# Reading the interface of a minibinder and a PIN domain

The starting design was an 83-residue minibinder set against a PIN domain-containing protein from Hyphomicrobiales. Nothing here was measured: every structure and every effect on binding was predicted.

Target sequence: MSELRKVASDKADPNVVVWNETADPAETFISSVVLHELEIGVRLVEHNDTAAGKVLRKWLENTVLTAFSGRILPLDEAAAVQAAKWHVPNPKPINDAYIAATAFTRRMTLVTRNIRDFEGMGIALVNPWDPPA

Starting binder: MGKKKKITEEDLEKQRKRAEEVYAKQFDESLSGPQRIEAQLEALYLQGIVEFLEEYLGEIMDSEKIFKSRQKLADNMEILVPQ

Co-folded model of the target and the binder:
């Protein structure tokens, strides 16, 4: 039973139906910017609560980084340029834009609980905790 | 004062069993692709919970605060999947 499930709804998205049949956990990636955000989060906990931080550090290094070894994508030139295109004239949160640009330029689906943060960027979005009807 | 309680062997074994069950879902071909990826992410979170309970077994802690900060990190992980 998941007590912390976040709910976001995009009803009847045809791309989600096709993706449901082919997605493979062994072929999942994260952006180096996601790693950057995790590192910031771990460092904040380490600063505020040494005991919690020690365990969270071990989790990041031994569990998360191991799970995505060889599947952490760099922020490259194409993604940097694409992120800039979205930022002007209306600035976007930088890290979200970099992550979205990596998905966009590499033709990948972006899996997130925060669908609304990425809408309108022309990328395929899936929230696996809130599948289509 | 926070809501501190002793971390018990019962707490740990309950989370270990849950983590093992969720981890196995990644490989369950009767589940959809999104369901298997949800299991992958939940297994990462649960592994973190198990590691915390193992480290501080028998100690009196505000575990809810620590679970919440770990959940926040896991909830905000974006995953990229080839089309």
């Amino acid at each position: 039973m998941s007590e912390l499930r976040k709910v976001a709804s995009d009803k009847a998205d045809p791309n989600v139906v096709v993706w449901n049949e082919t997605a493979d956990p062994a072929e999942t990636f994260i952006s180096s910017v996601v790693l950057h955000e995790l590192e910031i989060g771990v460092r904040l906990v380490e600063h505020n609560d040494t005991a919690a931080g020690k365990v969270l550090r071990k989790w990041l290094e031994n569990t998360v980084l191991t799970a995505f070894s060889g599947r952490i994508l760099p922020l490259d030139e194409a993604a940097a340029v694409q992120a800039a295109k979205w930022h002007v004239p209306n600035p976007k949160p930088i890290n979200d834009a970099y992550i979205a640009a990596t998905a966009f330029t590499r033709r990948m689906t972006l899996v997130t609980r925060n669908i609304r943060d990425f809408e309108g960027m022309g990328i395929a979005l899936v929230n696996p905790w809130d599948p289509p009807a | 004062m926070g809501k501190k309680k002793k971390i018990t062997e019962e707490d740990l074994e309950k989370q270990r069993k849950r983590a093992e069950e969720v981890y196995a879902k990644q490989f369950d071909e009767s589940l959809s692709g999104p369901q298997r990826i949800e299991a992958q992410l939940e297994a990462l979170y649960l592994q973190g919970i198990v590691e915390f309970l193992e480290e501080y077994l028998g100690e009196i802690m505000d575990s809810e605060k620590i679970f919440k900060s770990r959940q926040k990190l896991a909830d905000n992980m974006e995953i990229l999947v080839p089309q």

The binder's second helix ran from target Trp19 and Trp129 to the helical surface around target Val55. Its third helix lay against target Leu56 and Arg113, and its C-terminal strand paired with the target's backbone. Each trial edited the best design so far, called the reference, and was compared with it.

## The terminal strand and the helical contacts

Trial 1 combined E38H and L80E. Binder Glu38 had rested against target Pro128 and Trp129, and binder Leu80 among target Phe29, Met108 and Leu110. Introducing the pair sharply decreased predicted affinity, and no reliable binding pose emerged. Burying a charge in Leu80's hydrophobic site was a plausible cause, though neither edit was tried alone.

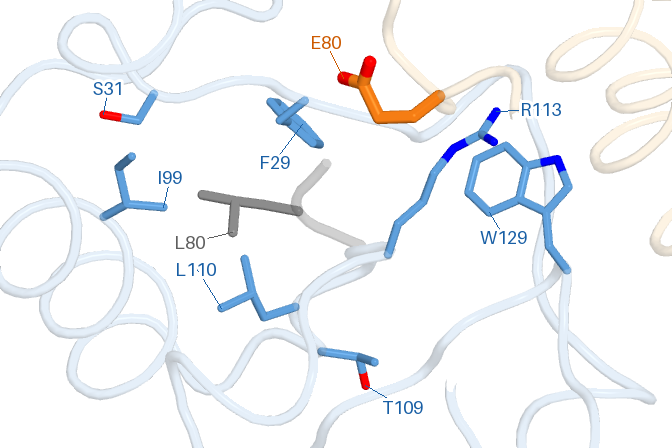
L80E laid onto the earlier pose, with the old side chain gray, the new one orange, and target residues including Phe29 and Leu110 blue. Only one of the repeated predictions is pictured each time, with dashes for its possible hydrogen bonds; only those that persist from model to model count as bonds in the text.

Trial 2 paired E55D with K65E. Binder Glu55 had formed salt bridges with target Lys54 and Lys58 and touched Val55, while binder Lys65 grazed target Asp49. The predicted effect on binding was unfavorable. Asp55 kept only the bridge to Lys58, and Glu65 made no lasting contact. Aspartate's shorter reach may have mattered, but so may the charge reversal.

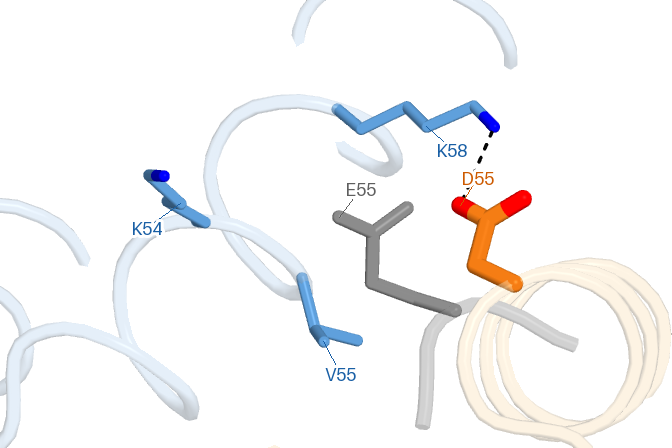
E55D beside target Lys54, Val55 and Lys58.

Trial 3 tried K65E with M77A, trimming a binder methionine that lay against target Leu38. Computed affinity declined from the reference. Ala77 only brushed target Val111, Glu65 again found no partner, and binder Asp75 lost its packing against target Arg113. Lost hydrophobic bulk could explain this, although K65E might have contributed to both declines.

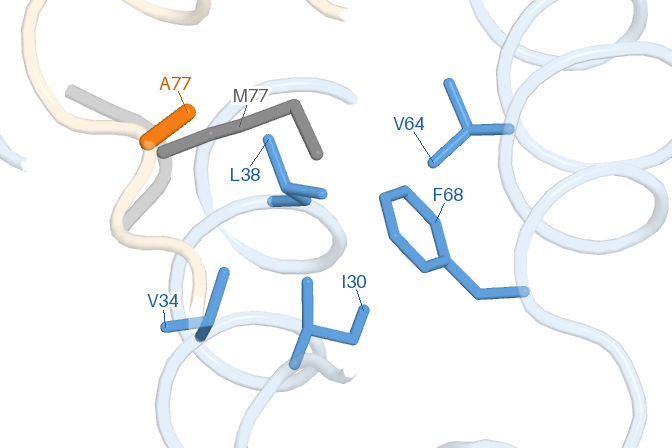
M77A near target Val34, Leu38 and Phe68.

Trial 4 made V81R in the strand, where the valine touched target Trp19 and shared backbone hydrogen bonding with target Thr109. Following the edit, modelled affinity decreased. Arg81 kept those contacts and added target Val111, but binder Gln40 and Leu44 lost hydrogen bonds to target Pro25 and Trp59, respectively. Accommodating arginine may have disturbed the second helix.

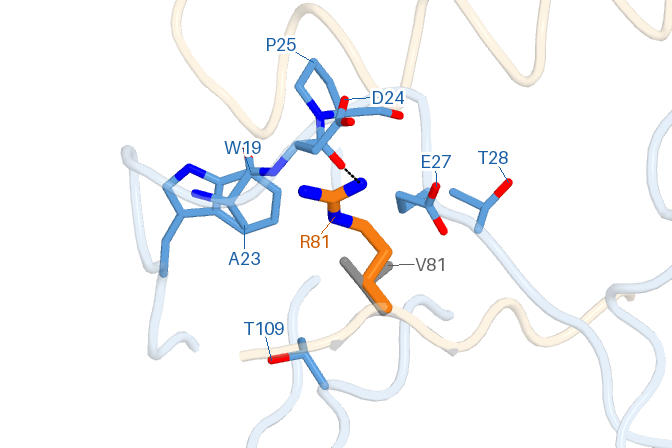
V81R near target Trp19, Pro25 and Thr109.

Trial 5, Y56V, replaced a tyrosine that lay against target Ala51 and Val55 and hydrogen-bonded to Ala51's backbone. Put simply, the binder was predicted to stick less tightly. Val56 had no steady contact with the target, probably because it lacked both the ring's reach and the hydroxyl.

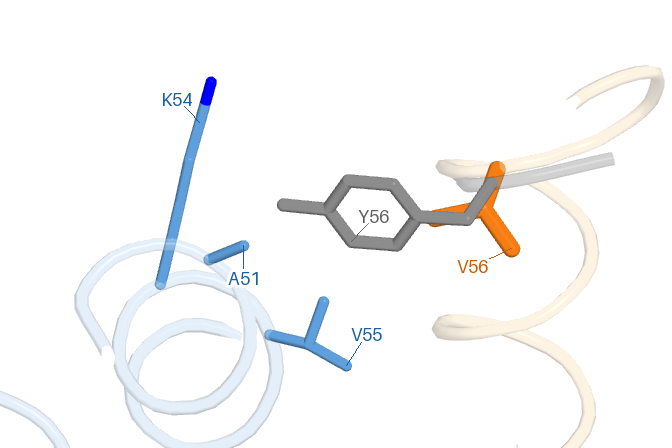
Y56V beside target Ala51, Lys54 and Val55.

## Along the second helix

Trial 6 made E42P, at a glutamate that only skimmed target Arg113. Introducing proline greatly decreased predicted affinity and left no trustworthy pose. Proline lacks the backbone amide hydrogen that helices rely on, so it likely distorted this long contact helix.

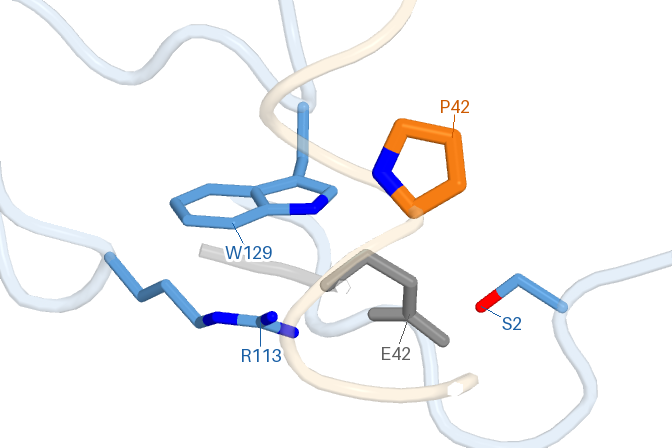
E42P laid onto the earlier pose, near target Arg113 and Trp129.

Trial 7 combined E51M and S69N. Binder Glu51 had hydrogen-bonded to target Thr63, and binder Ser69 scarcely reached target Val45. The computed effect on binding was favorable, and this design became the reference. Met51 settled against target Trp59 and Asn69 against Val45, although binder Tyr56 and Ile66 lost some packing. Either new contact could have helped by covering nonpolar surface.

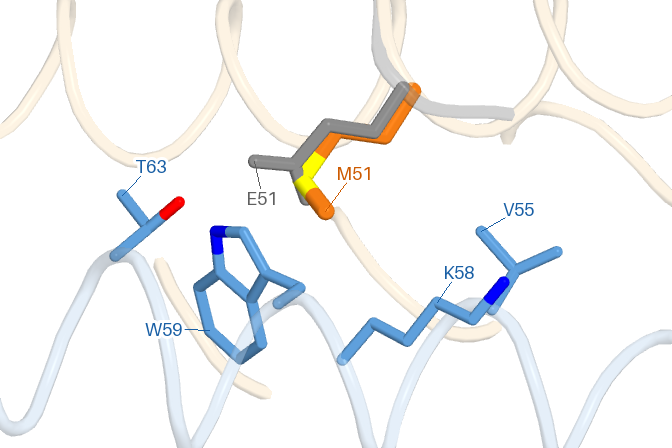
E51M beside target Lys58, Trp59 and Thr63.

Trial 8, I37F, enlarged a residue nestled among target Trp19, Ala23, Pro25 and Thr28. Against the new reference, predicted affinity decreased. Phe37 reached target Val111, Val126 and Pro128, but it lost touch with target Pro25, as did binder Arg36 and Gln40. Isoleucine's shape seemed better suited to holding the helix beside that loop.

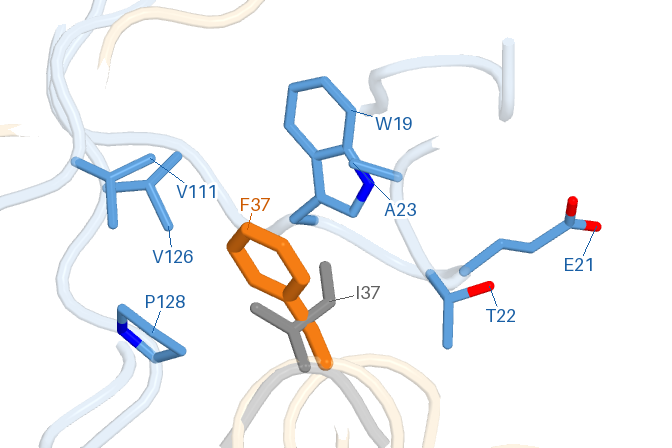
I37F near target Trp19, Val126 and Pro128, with the old binder laid onto the new pose.

## Around target Leu56 and Trp59

Trial 9 made R70Y in the third helix, where the arginine leaned on target Leu56. The binder was predicted to stick far more tightly, and the edit was carried forward. Tyr70 retained Leu56, lay against target Trp59 and hydrogen-bonded to it, while binder Glu55 gained a salt bridge to target Lys54. An aromatic ring probably suited this hydrophobic patch better than a flexible, charged chain.

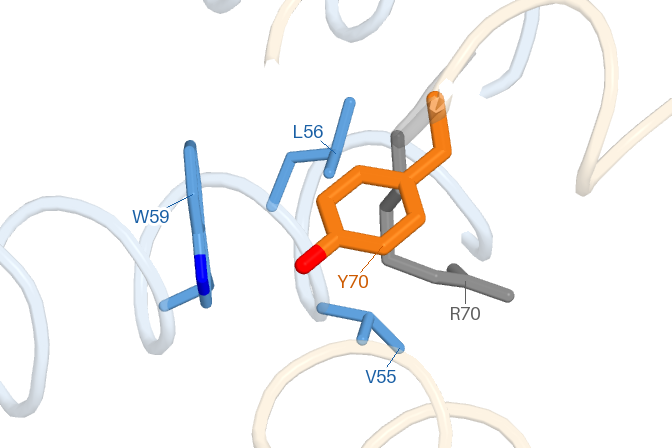
R70Y beside target Val55, Leu56 and Trp59.

Trial 10, F52W, enlarged a ring that touched target Ala52, Val55 and Leu56. Introducing tryptophan decreased computed affinity. Trp52 retained only Val55, suggesting that the bigger ring fitted this space less well.

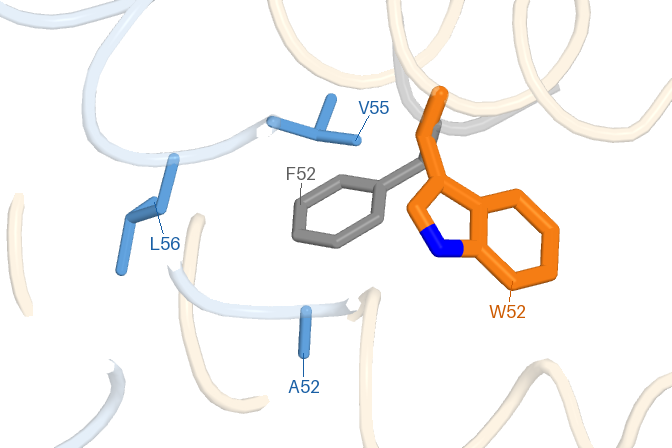
F52W beside target Ala52, Val55 and Leu56.

Trial 11, Y70F, removed the hydroxyl from the tyrosine that touched target Leu56 and hydrogen-bonded to Trp59. The predicted effect on binding was roughly neutral, so Tyr70 stayed. Phe70 contacted target Val55, Leu56 and Trp59 without that bond, which suggested that the ring supplied most of the earlier gain.

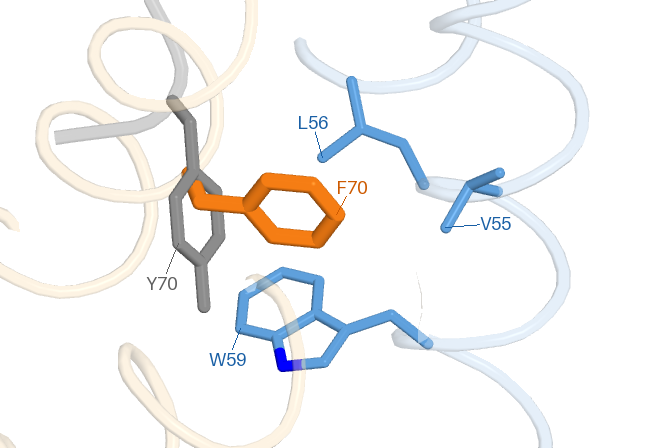
Y70F beside target Val55, Leu56 and Trp59.

Trial 12, M51R, replaced the methionine resting on target Trp59. Modelled affinity declined steeply from the reference. Arg51 left Trp59 and hydrogen-bonded to target Thr63, as the original glutamate had. Nonpolar contact with the tryptophan appeared more valuable here than that polar bond.

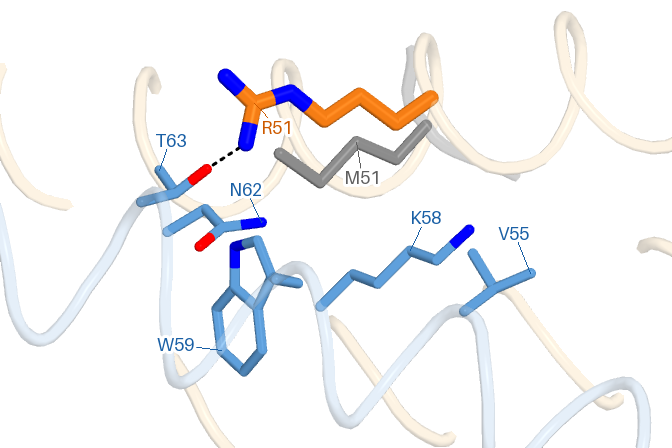
M51R near target Lys58, Trp59 and Thr63.

## From target Pro25 to Thr63

Trial 13 made I37K, where the reference's isoleucine touched target Pro25. Following this edit, predicted affinity decreased. The pose shifted, with binder Lys37 forming salt bridges to target Glu37 and Asp96 while binder Gln26 and Arg36 left Pro25. As with phenylalanine, new contacts apparently failed to repay the loss of that loop.

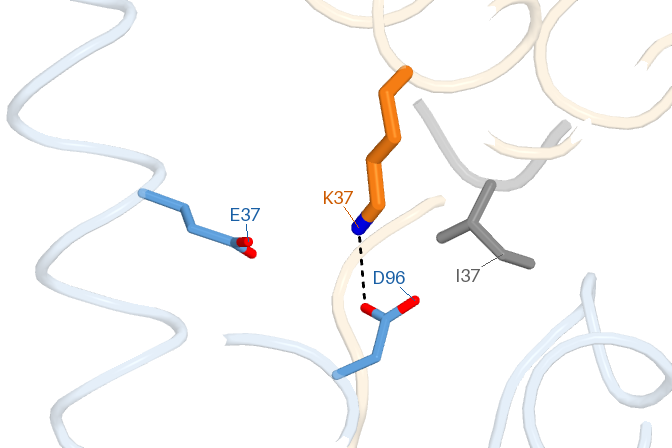
I37K with target Glu37 and Asp96, the old binder laid onto the new pose.

Trial 14, Q47S, shortened a glutamine lying against target Thr63. The binder was expected to stick about as before, and the edit was not kept. Ser47 hydrogen-bonded to the same threonine, perhaps offsetting the lost packing.

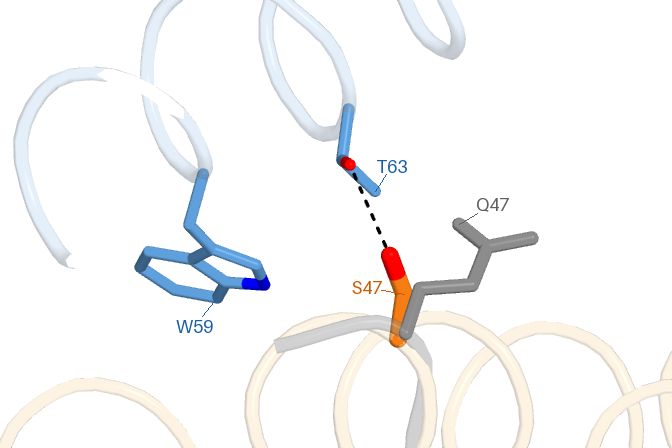
Q47S beside target Trp59 and Thr63.

Trial 15, A74V, added bulk to a third-helix alanine touching target Trp59. Introducing valine increased predicted affinity, giving a new reference. Val74 still met Trp59 and plausibly covered it more fully. Elsewhere, binder Glu42 gained a hydrogen bond to target Trp129, binder Leu44 traded target Thr63 for Val64, and binder Glu78 lost its bond to target Thr112.

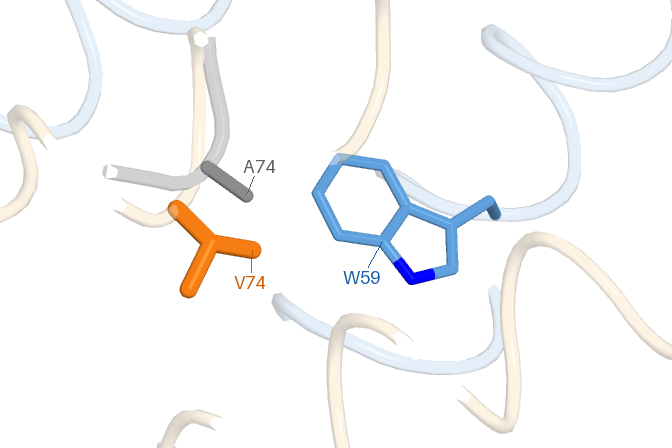
A74V beside target Trp59.

Trial 16 made F27Y in the first helix, at a residue with no consistent target contact. The computed effect on binding was essentially nil, and the reference stood. Tyr27 found no steady partner either, so its hydroxyl presumably had little to add.

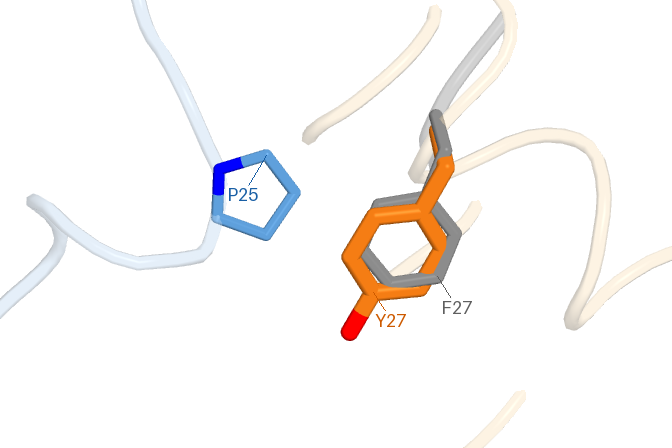
F27Y with target Pro25.

Trial 17 combined F27M, at that same unengaged position, with G48K, at a second-helix glycine that just grazed target Trp59. Predicted affinity fell far below the reference, and the binder could not be placed with confidence. Lysine may have crowded the hydrophobic patch, though the two edits were not separated.

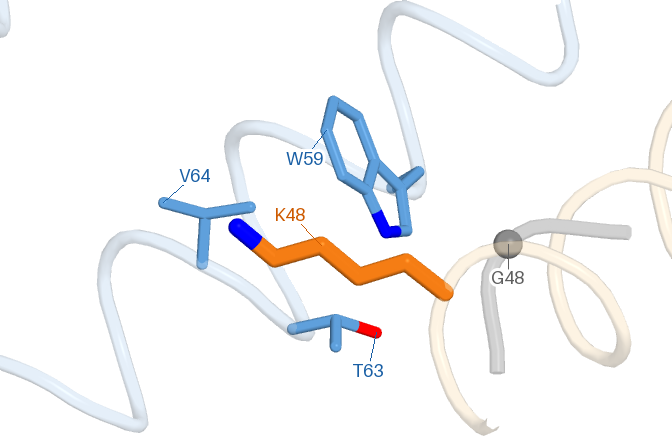
G48K laid onto the earlier pose, near target Trp59, Thr63 and Val64.

Trial 18 paired Q40L with M61L. Binder Gln40 had touched and hydrogen-bonded to target Thr28, while binder Met61 brushed target Ala51. Modelled affinity was roughly maintained, and neither edit was kept. Leu40 rested on target Pro25 and Leu61 made no lasting contact, so new packing may have balanced the lost bond.

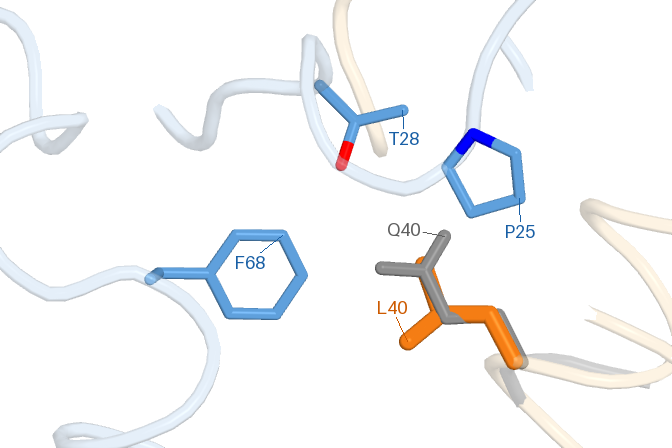
Q40L near target Pro25, Thr28 and Phe68.

## The whole interface

The best design came from trial 15 and carried E51M, S69N, R70Y and A74V. It was predicted to bind far better than the start, with a confidently modelled interface.

Final binder: MGKKKKITEEDLEKQRKRAEEVYAKQFDESLSGPQRIEAQLEALYLQGIVMFLEEYLGEIMDSEKIFKNYQKLVDNMEILVPQ

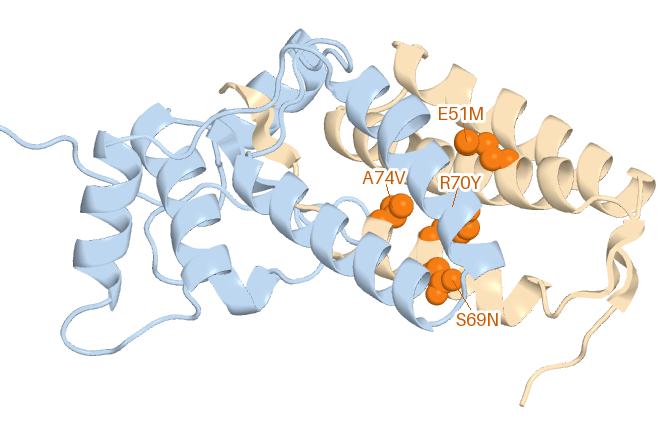
The final complex, with the target pale blue, the binder pale orange, and side chains that differ from the start as orange spheres.

The predictions favored surrounding target Trp59 with nonpolar side chains: an aromatic ring at binder position 70, methionine at 51 and valine at 74. Nearby, they preferred binder Phe52 to tryptophan and Tyr56 to valine, while isoleucine outperformed both alternatives at binder position 37. The best design also retained its paired strand, with Leu80 in a hydrophobic site and Val81 against target Trp19, along with binder Met77 and the salt bridges of binder Glu55.

Some changes at binder positions 27, 40, 47 and 61 were tolerated without predicted gain. The predictions argued against proline at 42 and arginine at 51 or 81 and, less certainly because those edits came in pairs, against placing a charge at 48 or 80.